# Nanobody mutations against a Nocardiaceae YbaB/EbfC protein

The starting design is a nanobody modelled against the helices and loops of a YbaB/EbfC DNA-binding family protein from Nocardiaceae.

Starting nanobody: QVQLQESGGGLEQAGDSLRLSCAASGLTSSNYIMGWFRQAPGKEREFVAYIDWSDGDTYYTNSVKGRFTISRDNAKNTVYLQMNSLKPEDTAVYYCARVYSFKGSSPTENYDYWGQGTQVTVSS

Target: MFPPTPPPAGTTAAVSNRSGTVSVRTTEQGLPLDLRIDPRELRYGGQRLADEILTLCRRSAMEAGARRRDELARDGMPAEILDKLGLPTRADVAAAQAIEDEEEPTPTSWMRPL

Co-folded model of the target and the binder:
Amino acid sequence: MFPPTPPPAGTTAAVSNRSGTVSVRTTEQGLPLDLRIDPRELRYGGQRLADEILTLCRRSAMEAGARRRDELARDGMPAEILDKLGLPTRADVAAAQAIEDEEEPTPTSWMRPL
Amino acid sequence: QVQLQESGGGLEQAGDSLRLSCAASGLTSSNYIMGWFRQAPGKEREFVAYIDWSDGDTYYTNSVKGRFTISRDNAKNTVYLQMNSLKPEDTAVYYCARVYSFKGSSPTENYDYWGQGTQVTVSS
Repeated sequence: MFPPTPPPAGTTAAVSNRSGTVSVRTTEQGLPLDLRIDPRELRYGGQRLADEILTLCRRSAMEAGARRRDELARDGMPAEILDKLGLPTRADVAAAQAIEDEEEPTPTSWMRPL
Repeated sequence: QVQLQESGGGLEQAGDSLRLSCAASGLTSSNYIMGWFRQAPGKEREFVAYIDWSDGDTYYTNSVKGRFTISRDNAKNTVYLQMNSLKPEDTAVYYCARVYSFKGSSPTENYDYWGQGTQVTVSS
């Protein structure tokens, strides 16, 4: 279903898999707004693609939440309020990313980022 | 759909007081915070104060602590900002905002809403 162009439901984010062949955009709750799949991904079977899309939606939701946190922080909202709103930090995003990378054990760094 | 209407802005002298109101329509839950942001000419919008609709907790940016008081009237779905000891640096357009709480949000609560803004001008 493609609804009319409503105003955005708040902060959204787009993320892609490593190869750039699958991209999703979601709200911070994970509601998909856009999905792009390179046809080459179809060669991996439907369940593999579905799992990848779900992983990207979770990443997109966390990224959108972190962006909203950054926006409110620039407006001066203190961290205590941002935590009360349930908004992830950039560190939370990085930690979730590291866990997902361990599920496909291909570590990219032995040092803590940033 | 939620709509926010600010009122009460105006021209004041330094040291005077002013009370802003923000009436909300269409609210159906308490999982929001409501508050005030302001934007001075040539500057980015900044947080001023908020009140958590569910428990009544309040928060203020440092530059207004002790001078401004945010409060609510749940029966009227209205938030107030009492601004005392006004200073010229308080001059700005003041926006009422409702910021949804990520925790316990429903699809109809996934929107942040902003009012049209009300001008506050404080002359020295």

Numbering is sequential along each chain. All structures and outcomes come from computation, not experiment.

The binder's framework residues Phe37 and Phe47 lie against target residues 75–78, while three CDR2 aspartates pair with target Lys84. In CDR3, Val99 meets target Leu72 and Leu85, Phe102 hydrogen-bonds backbone to backbone with target Leu85, and Asp112 forms a salt bridge with target Arg68.

## Isoleucine 33 to leucine, aspartate 57 to glutamine, tyrosine 100 to lysine

The predicted effect is neutral, so the starting design stays. In CDR1, Leu33 trades target Met77 for Ile81. Gln57 gives up a salt bridge to target Lys84, while Lys100 gains one to target Glu28 but sits near the like-charged Arg68. These changes may cancel.

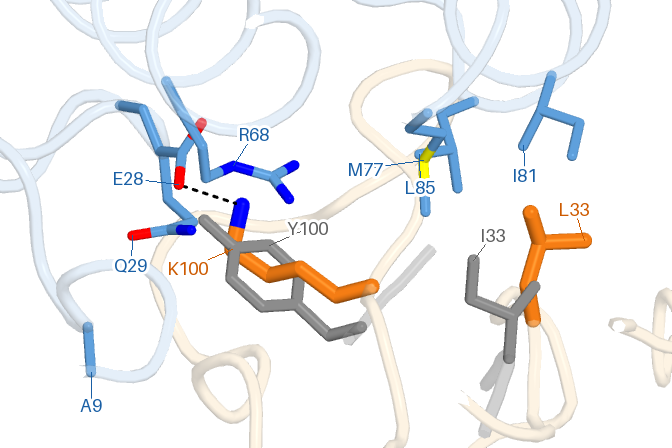
Tyrosine 100 to lysine and isoleucine 33 to leucine (old gray, new orange) near target Glu28, Arg68 and Leu85 (blue). These views use one predicted model apiece and draw its polar contacts as dashes; the discussion ignores those that don't recur across predictions.

## Tyrosine 32 to phenylalanine, tyrosine 100 to arginine, serine 105 to leucine

This variant ties with the start in silico and is set aside. CDR1 position 32 stays off the interface. In CDR3, Leu105 rests against target Gln29, but Arg100 and Asn110 lack the earlier hydrogen bonds to target Glu28 and Gln29.

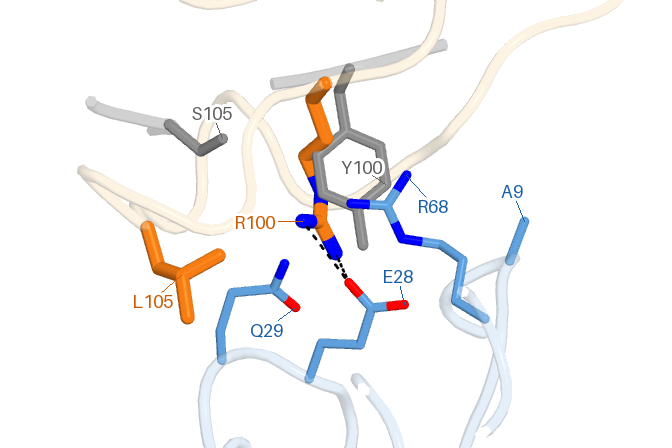
Tyrosine 100 to arginine and serine 105 to leucine near target Glu28, Gln29 and Arg68.

## Serine 105 to phenylalanine, aspartate 112 to glycine

The calculation disfavors this CDR3 pair and cannot place the variant reliably. Glycine cannot keep the salt bridge to target Arg68, and phenylalanine adds bulk near target Gln29. Either could be responsible.

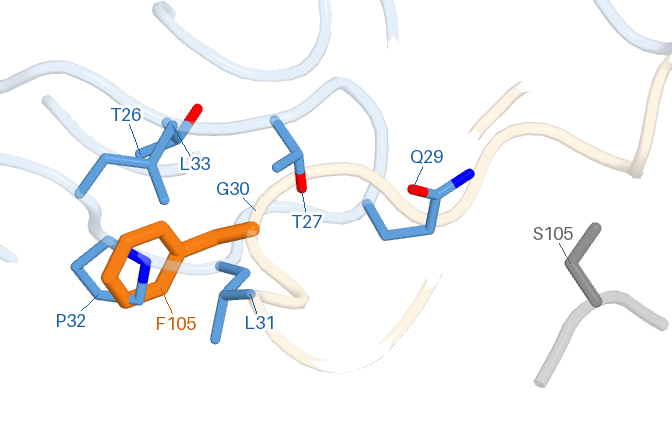
Serine 105 to phenylalanine, overlaid on the earlier pose, near target Gln29 and Leu31.

## Valine 99 to leucine, serine 101 to lysine, proline 107 to serine

Together these CDR3 mutations outperform the start in silico and are carried forward. The binder shifts, and the longer Leu99 reaches target Met77 as well as Leu72 and Leu85. Lys101 settles against target Leu85, while Ser107 grazes target Gln29. Fuller hydrophobic packing may explain the gain, though no mutation is isolated.

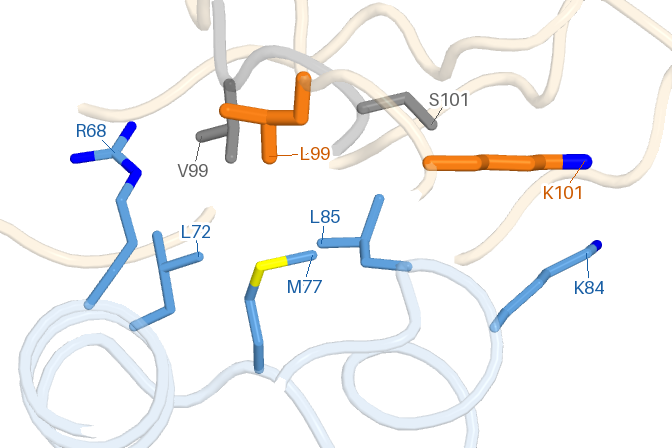
Valine 99 to leucine and serine 101 to lysine near target Leu72, Met77 and Leu85.

## Leucine 99 to lysine

The predicted effect is strongly negative relative to the best design so far. No dependable pose emerges, probably because a charge is poorly tolerated among the target's nonpolar Leu72, Met77 and Leu85.

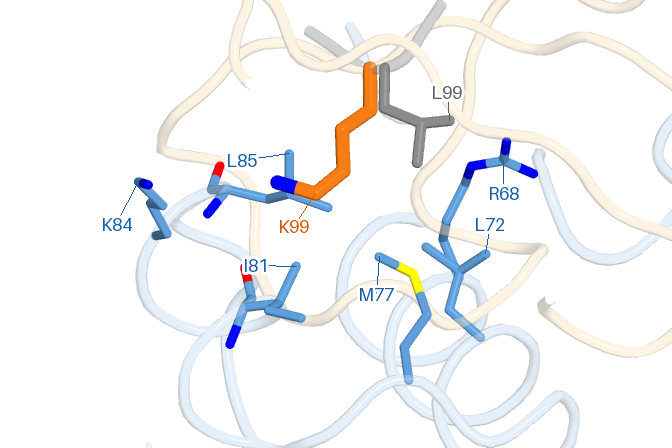
Leucine 99 to lysine, overlaid on the earlier pose, near target Leu72, Met77 and Leu85.

## Tyrosine 100 to phenylalanine, glycine 104 to alanine

The calculation is indifferent to this pair, which is not kept. Tyr100 only brushes the target in the shifted pose, whereas Phe100 lies against target Glu28 and Arg68. Ala104 skims target Gln29. The added contacts bring no evident advantage.

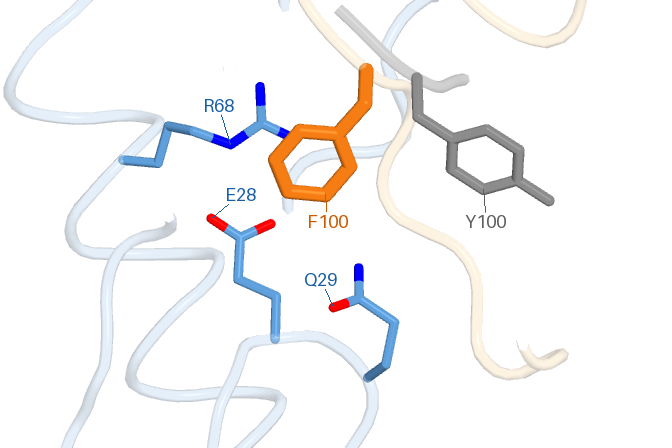
Tyrosine 100 to phenylalanine near target Glu28 and Arg68.

## Isoleucine 33 to leucine, serine 105 to isoleucine

Favored by the calculation, this variant becomes the best design so far. Leu33 keeps the contact with target Leu85, and Ile105 reaches target Arg58 where serine had no stable partner. Binder Phe102 also gains target Ala61. The wider CDR3 footprint plausibly helps, although Leu33 may contribute.

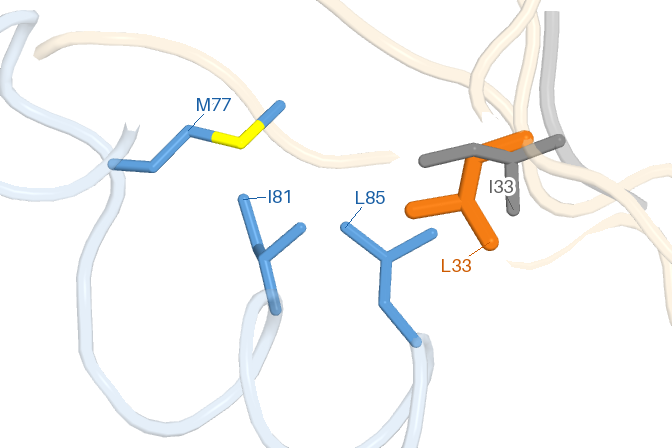
Isoleucine 33 to leucine near target Ile81 and Leu85.

## Lysine 101 to leucine, phenylalanine 102 to valine

This pair underperforms in silico. Leu101 still meets target Leu85, but the small Val102 cannot cover the surface that the ring spanned, including target Ala61, Gly65 and residues 86–88. The binder shifts, and its Ile105 leaves target Arg58. Losing the ring is the likelier cause.

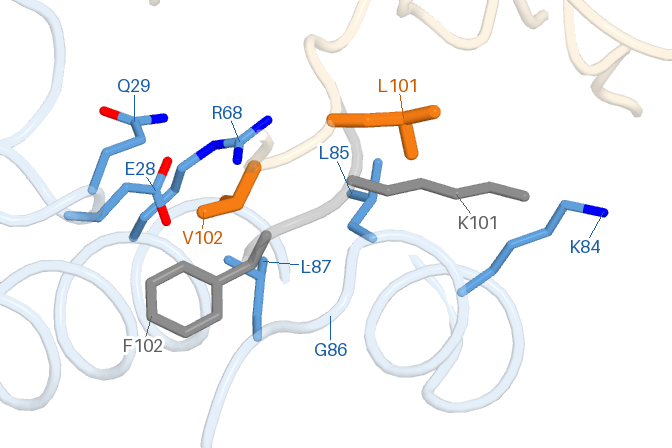
Phenylalanine 102 to valine and lysine 101 to leucine near target Leu85 and Leu87.

## Asparagine 110 to serine, aspartate 112 to glutamate

Here the predicted effect is negative. In CDR3, Ser110 loses a backbone hydrogen bond to target Gln29, while Glu112 preserves the salt bridge to target Arg68. The cost could lie in the missing bond or the longer acid.

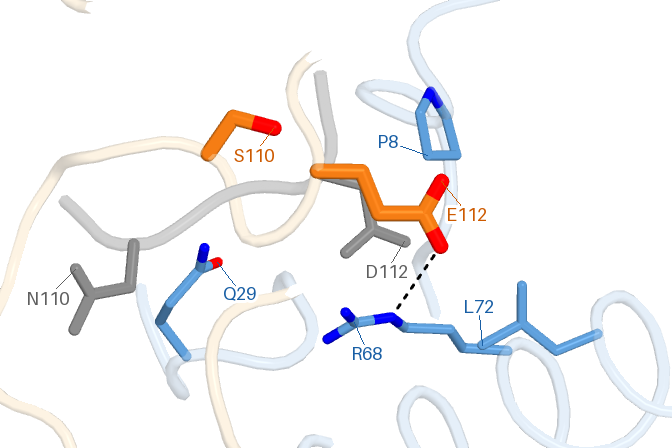
Aspartate 112 to glutamate and asparagine 110 to serine near target Gln29 and Arg68.

## Leucine 99 to glutamate, phenylalanine 102 to leucine

The variant is disfavored by the calculation. Glu99 finds a salt bridge with target Arg68 but loses Met77. Leu102 keeps its backbone bond yet gives up target Ala61, Gly65 and Pro88. The new charge pair apparently cannot replace the nonpolar packing.

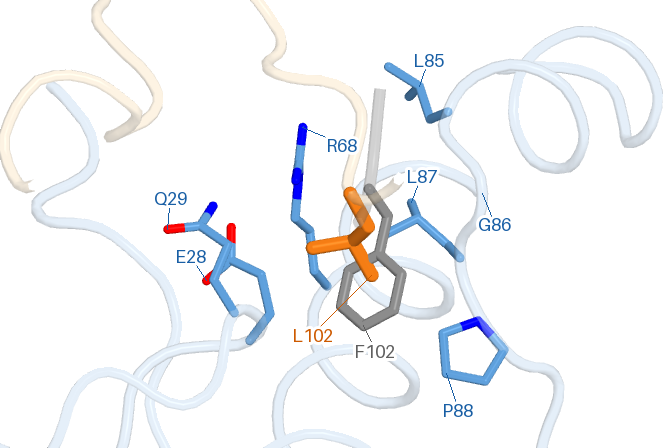
Phenylalanine 102 to leucine near target Gly86, Leu87 and Pro88.

## Leucine 99 to isoleucine, serine 106 to lysine

These mutations underperform by a wide margin in silico, leaving the pose uncertain. Isoleucine branches closer to the backbone and may fit the target's hydrophobic patch poorly. Alternatively, lysine may disturb the backbone hydrogen bond between binder position 106 and target Gln29.

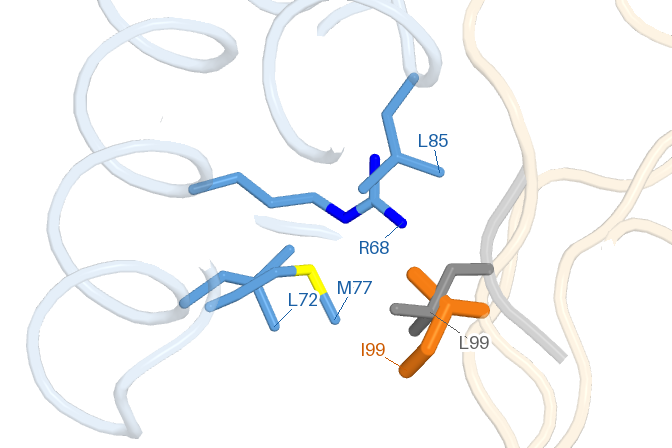
Leucine 99 to isoleucine near target Leu72, Met77 and Leu85.

## Tyrosine 50 to isoleucine, threonine 108 to glycine

The predicted effect is positive, and both mutations are kept. In CDR2, Ile50 contacts target Ile81 where tyrosine met Met77. Gly108, like threonine, only grazes target Gln29, but its flexibility may let CDR3 resettle: binder Ile105 gains target Cys57, and binder Tyr111 gains target Arg68. Meanwhile, binder Leu99 loses target Met77.

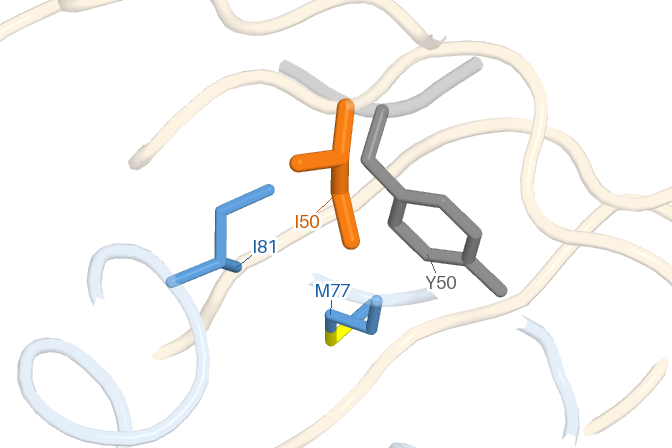
Tyrosine 50 to isoleucine near target Met77 and Ile81.

## Tyrosine 100 to arginine

Alone, this mutation outperforms the best design so far in silico and is carried forward. Both residues hydrogen-bond to target Arg68 through their backbone, and the only new contact is between binder Phe102 and target Met62. The contacts do not clearly explain the gain.

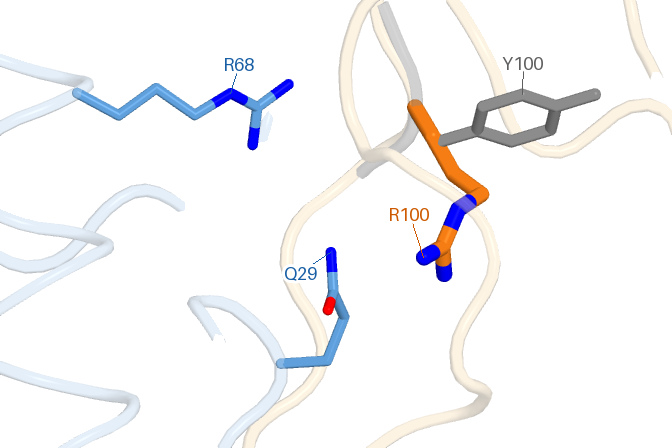
Tyrosine 100 to arginine near target Gln29 and Arg68.

## Arginine 100 to serine

The calculation disfavors serine, so Arg100 stays. The backbone bond to target Arg68 survives, but binder Ser106 and Glu109 lose their hydrogen bonds to target Gln29, and binder Tyr111 leaves target Arg68. Arginine may therefore support the loop's shape indirectly.

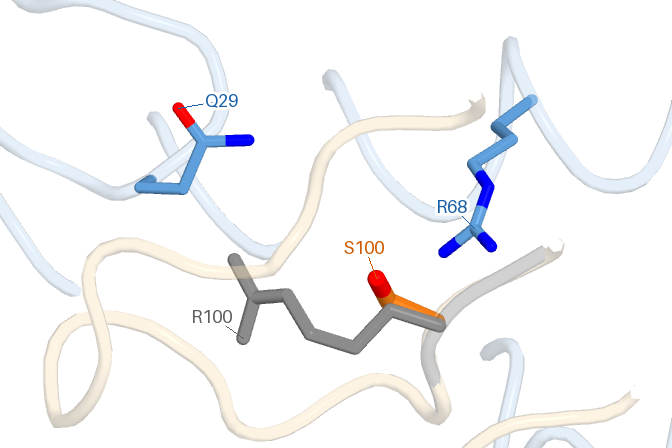
Arginine 100 to serine near target Gln29 and Arg68.

## Leucine 99 to serine, aspartate 112 to glutamate

A large negative effect is predicted, with no reliable placement of the binder. Small, polar serine probably leaves target Leu72 and Leu85 poorly covered, though Glu112 may share the blame.

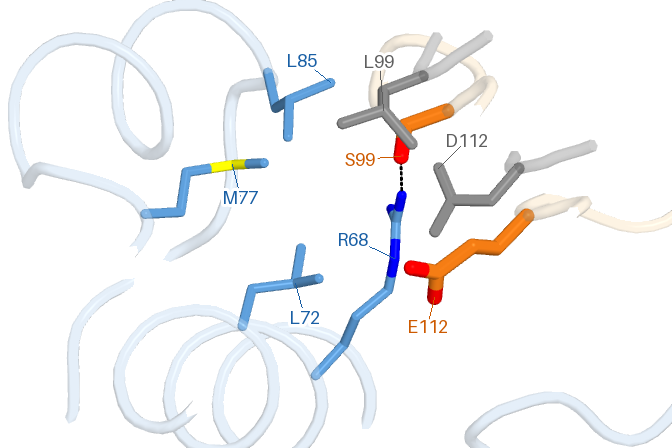
Leucine 99 to serine and aspartate 112 to glutamate near target Arg68, Leu72 and Leu85.

## Phenylalanine 102 to alanine, tyrosine 111 to histidine

This pair is heavily disfavored by the calculation. Ala102 retains the backbone bond to target Leu85, but its packing shrinks to Gly86 alone. His111 exchanges target Gln29 and Arg68 for a hydrogen bond to the target's Gly10 backbone. Binder Ile105 and Ser106 also lose their partners, suggesting that one or both aromatic residues brace CDR3.

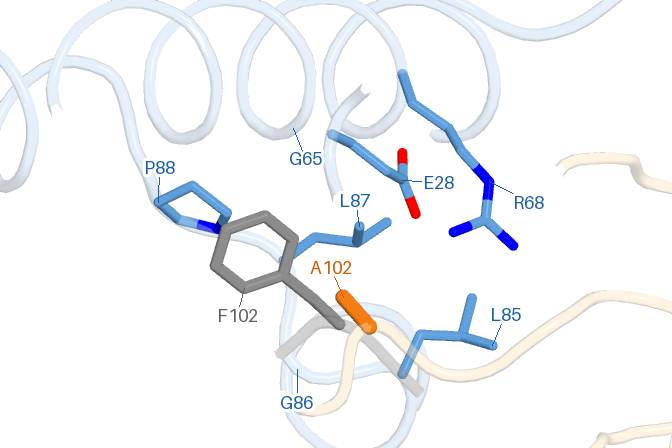
Phenylalanine 102 to alanine near target Gly65, Gly86 and Pro88.

## The final design

The best design overall has this sequence: QVQLQESGGGLEQAGDSLRLSCAASGLTSSNYLMGWFRQAPGKEREFVAIIDWSDGDTYYTNSVKGRFTISRDNAKNTVYLQMNSLKPEDTAVYYCARLRKFKGISSGENYDYWGQGTQVTVSS

It carries Leu33, Ile50, Leu99, Arg100, Lys101, Ile105, Ser107 and Gly108, and it far outperforms the start in silico.

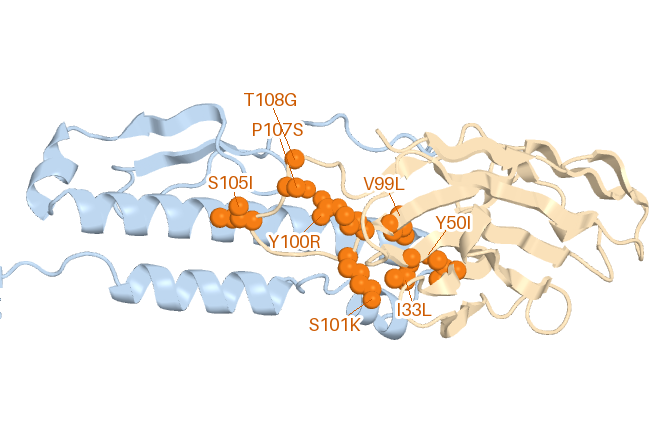
The final complex, with the target pale blue, the binder pale orange and mutated side chains as orange spheres.

## What this target wants from a binder

The predictions favor nonpolar cover for target Leu72, Met77, Ile81 and Leu85, supplied by binder Leu33, Phe37, Phe47, Ile50 and Leu99. They also favor an aromatic ring at binder position 102, spanning the target's Ala61–Gly65 helix segment and Gly86–Pro88 loop, with an aliphatic side chain at 105 reaching target Cys57 and Arg58.

Around this core, the preferred design pairs binder Asp52, Asp55 and Asp57 with target Lys84, and binder Asp112 with target Arg68. It keeps Arg100 and Tyr111 in CDR3, along with backbone hydrogen bonds to target Gln29.

The clearest thing to avoid is lysine at binder position 99. Other replacements for Leu99, smaller residues at 102 and substitutions of Asp112 are also disfavored, although each is seen only alongside another mutation.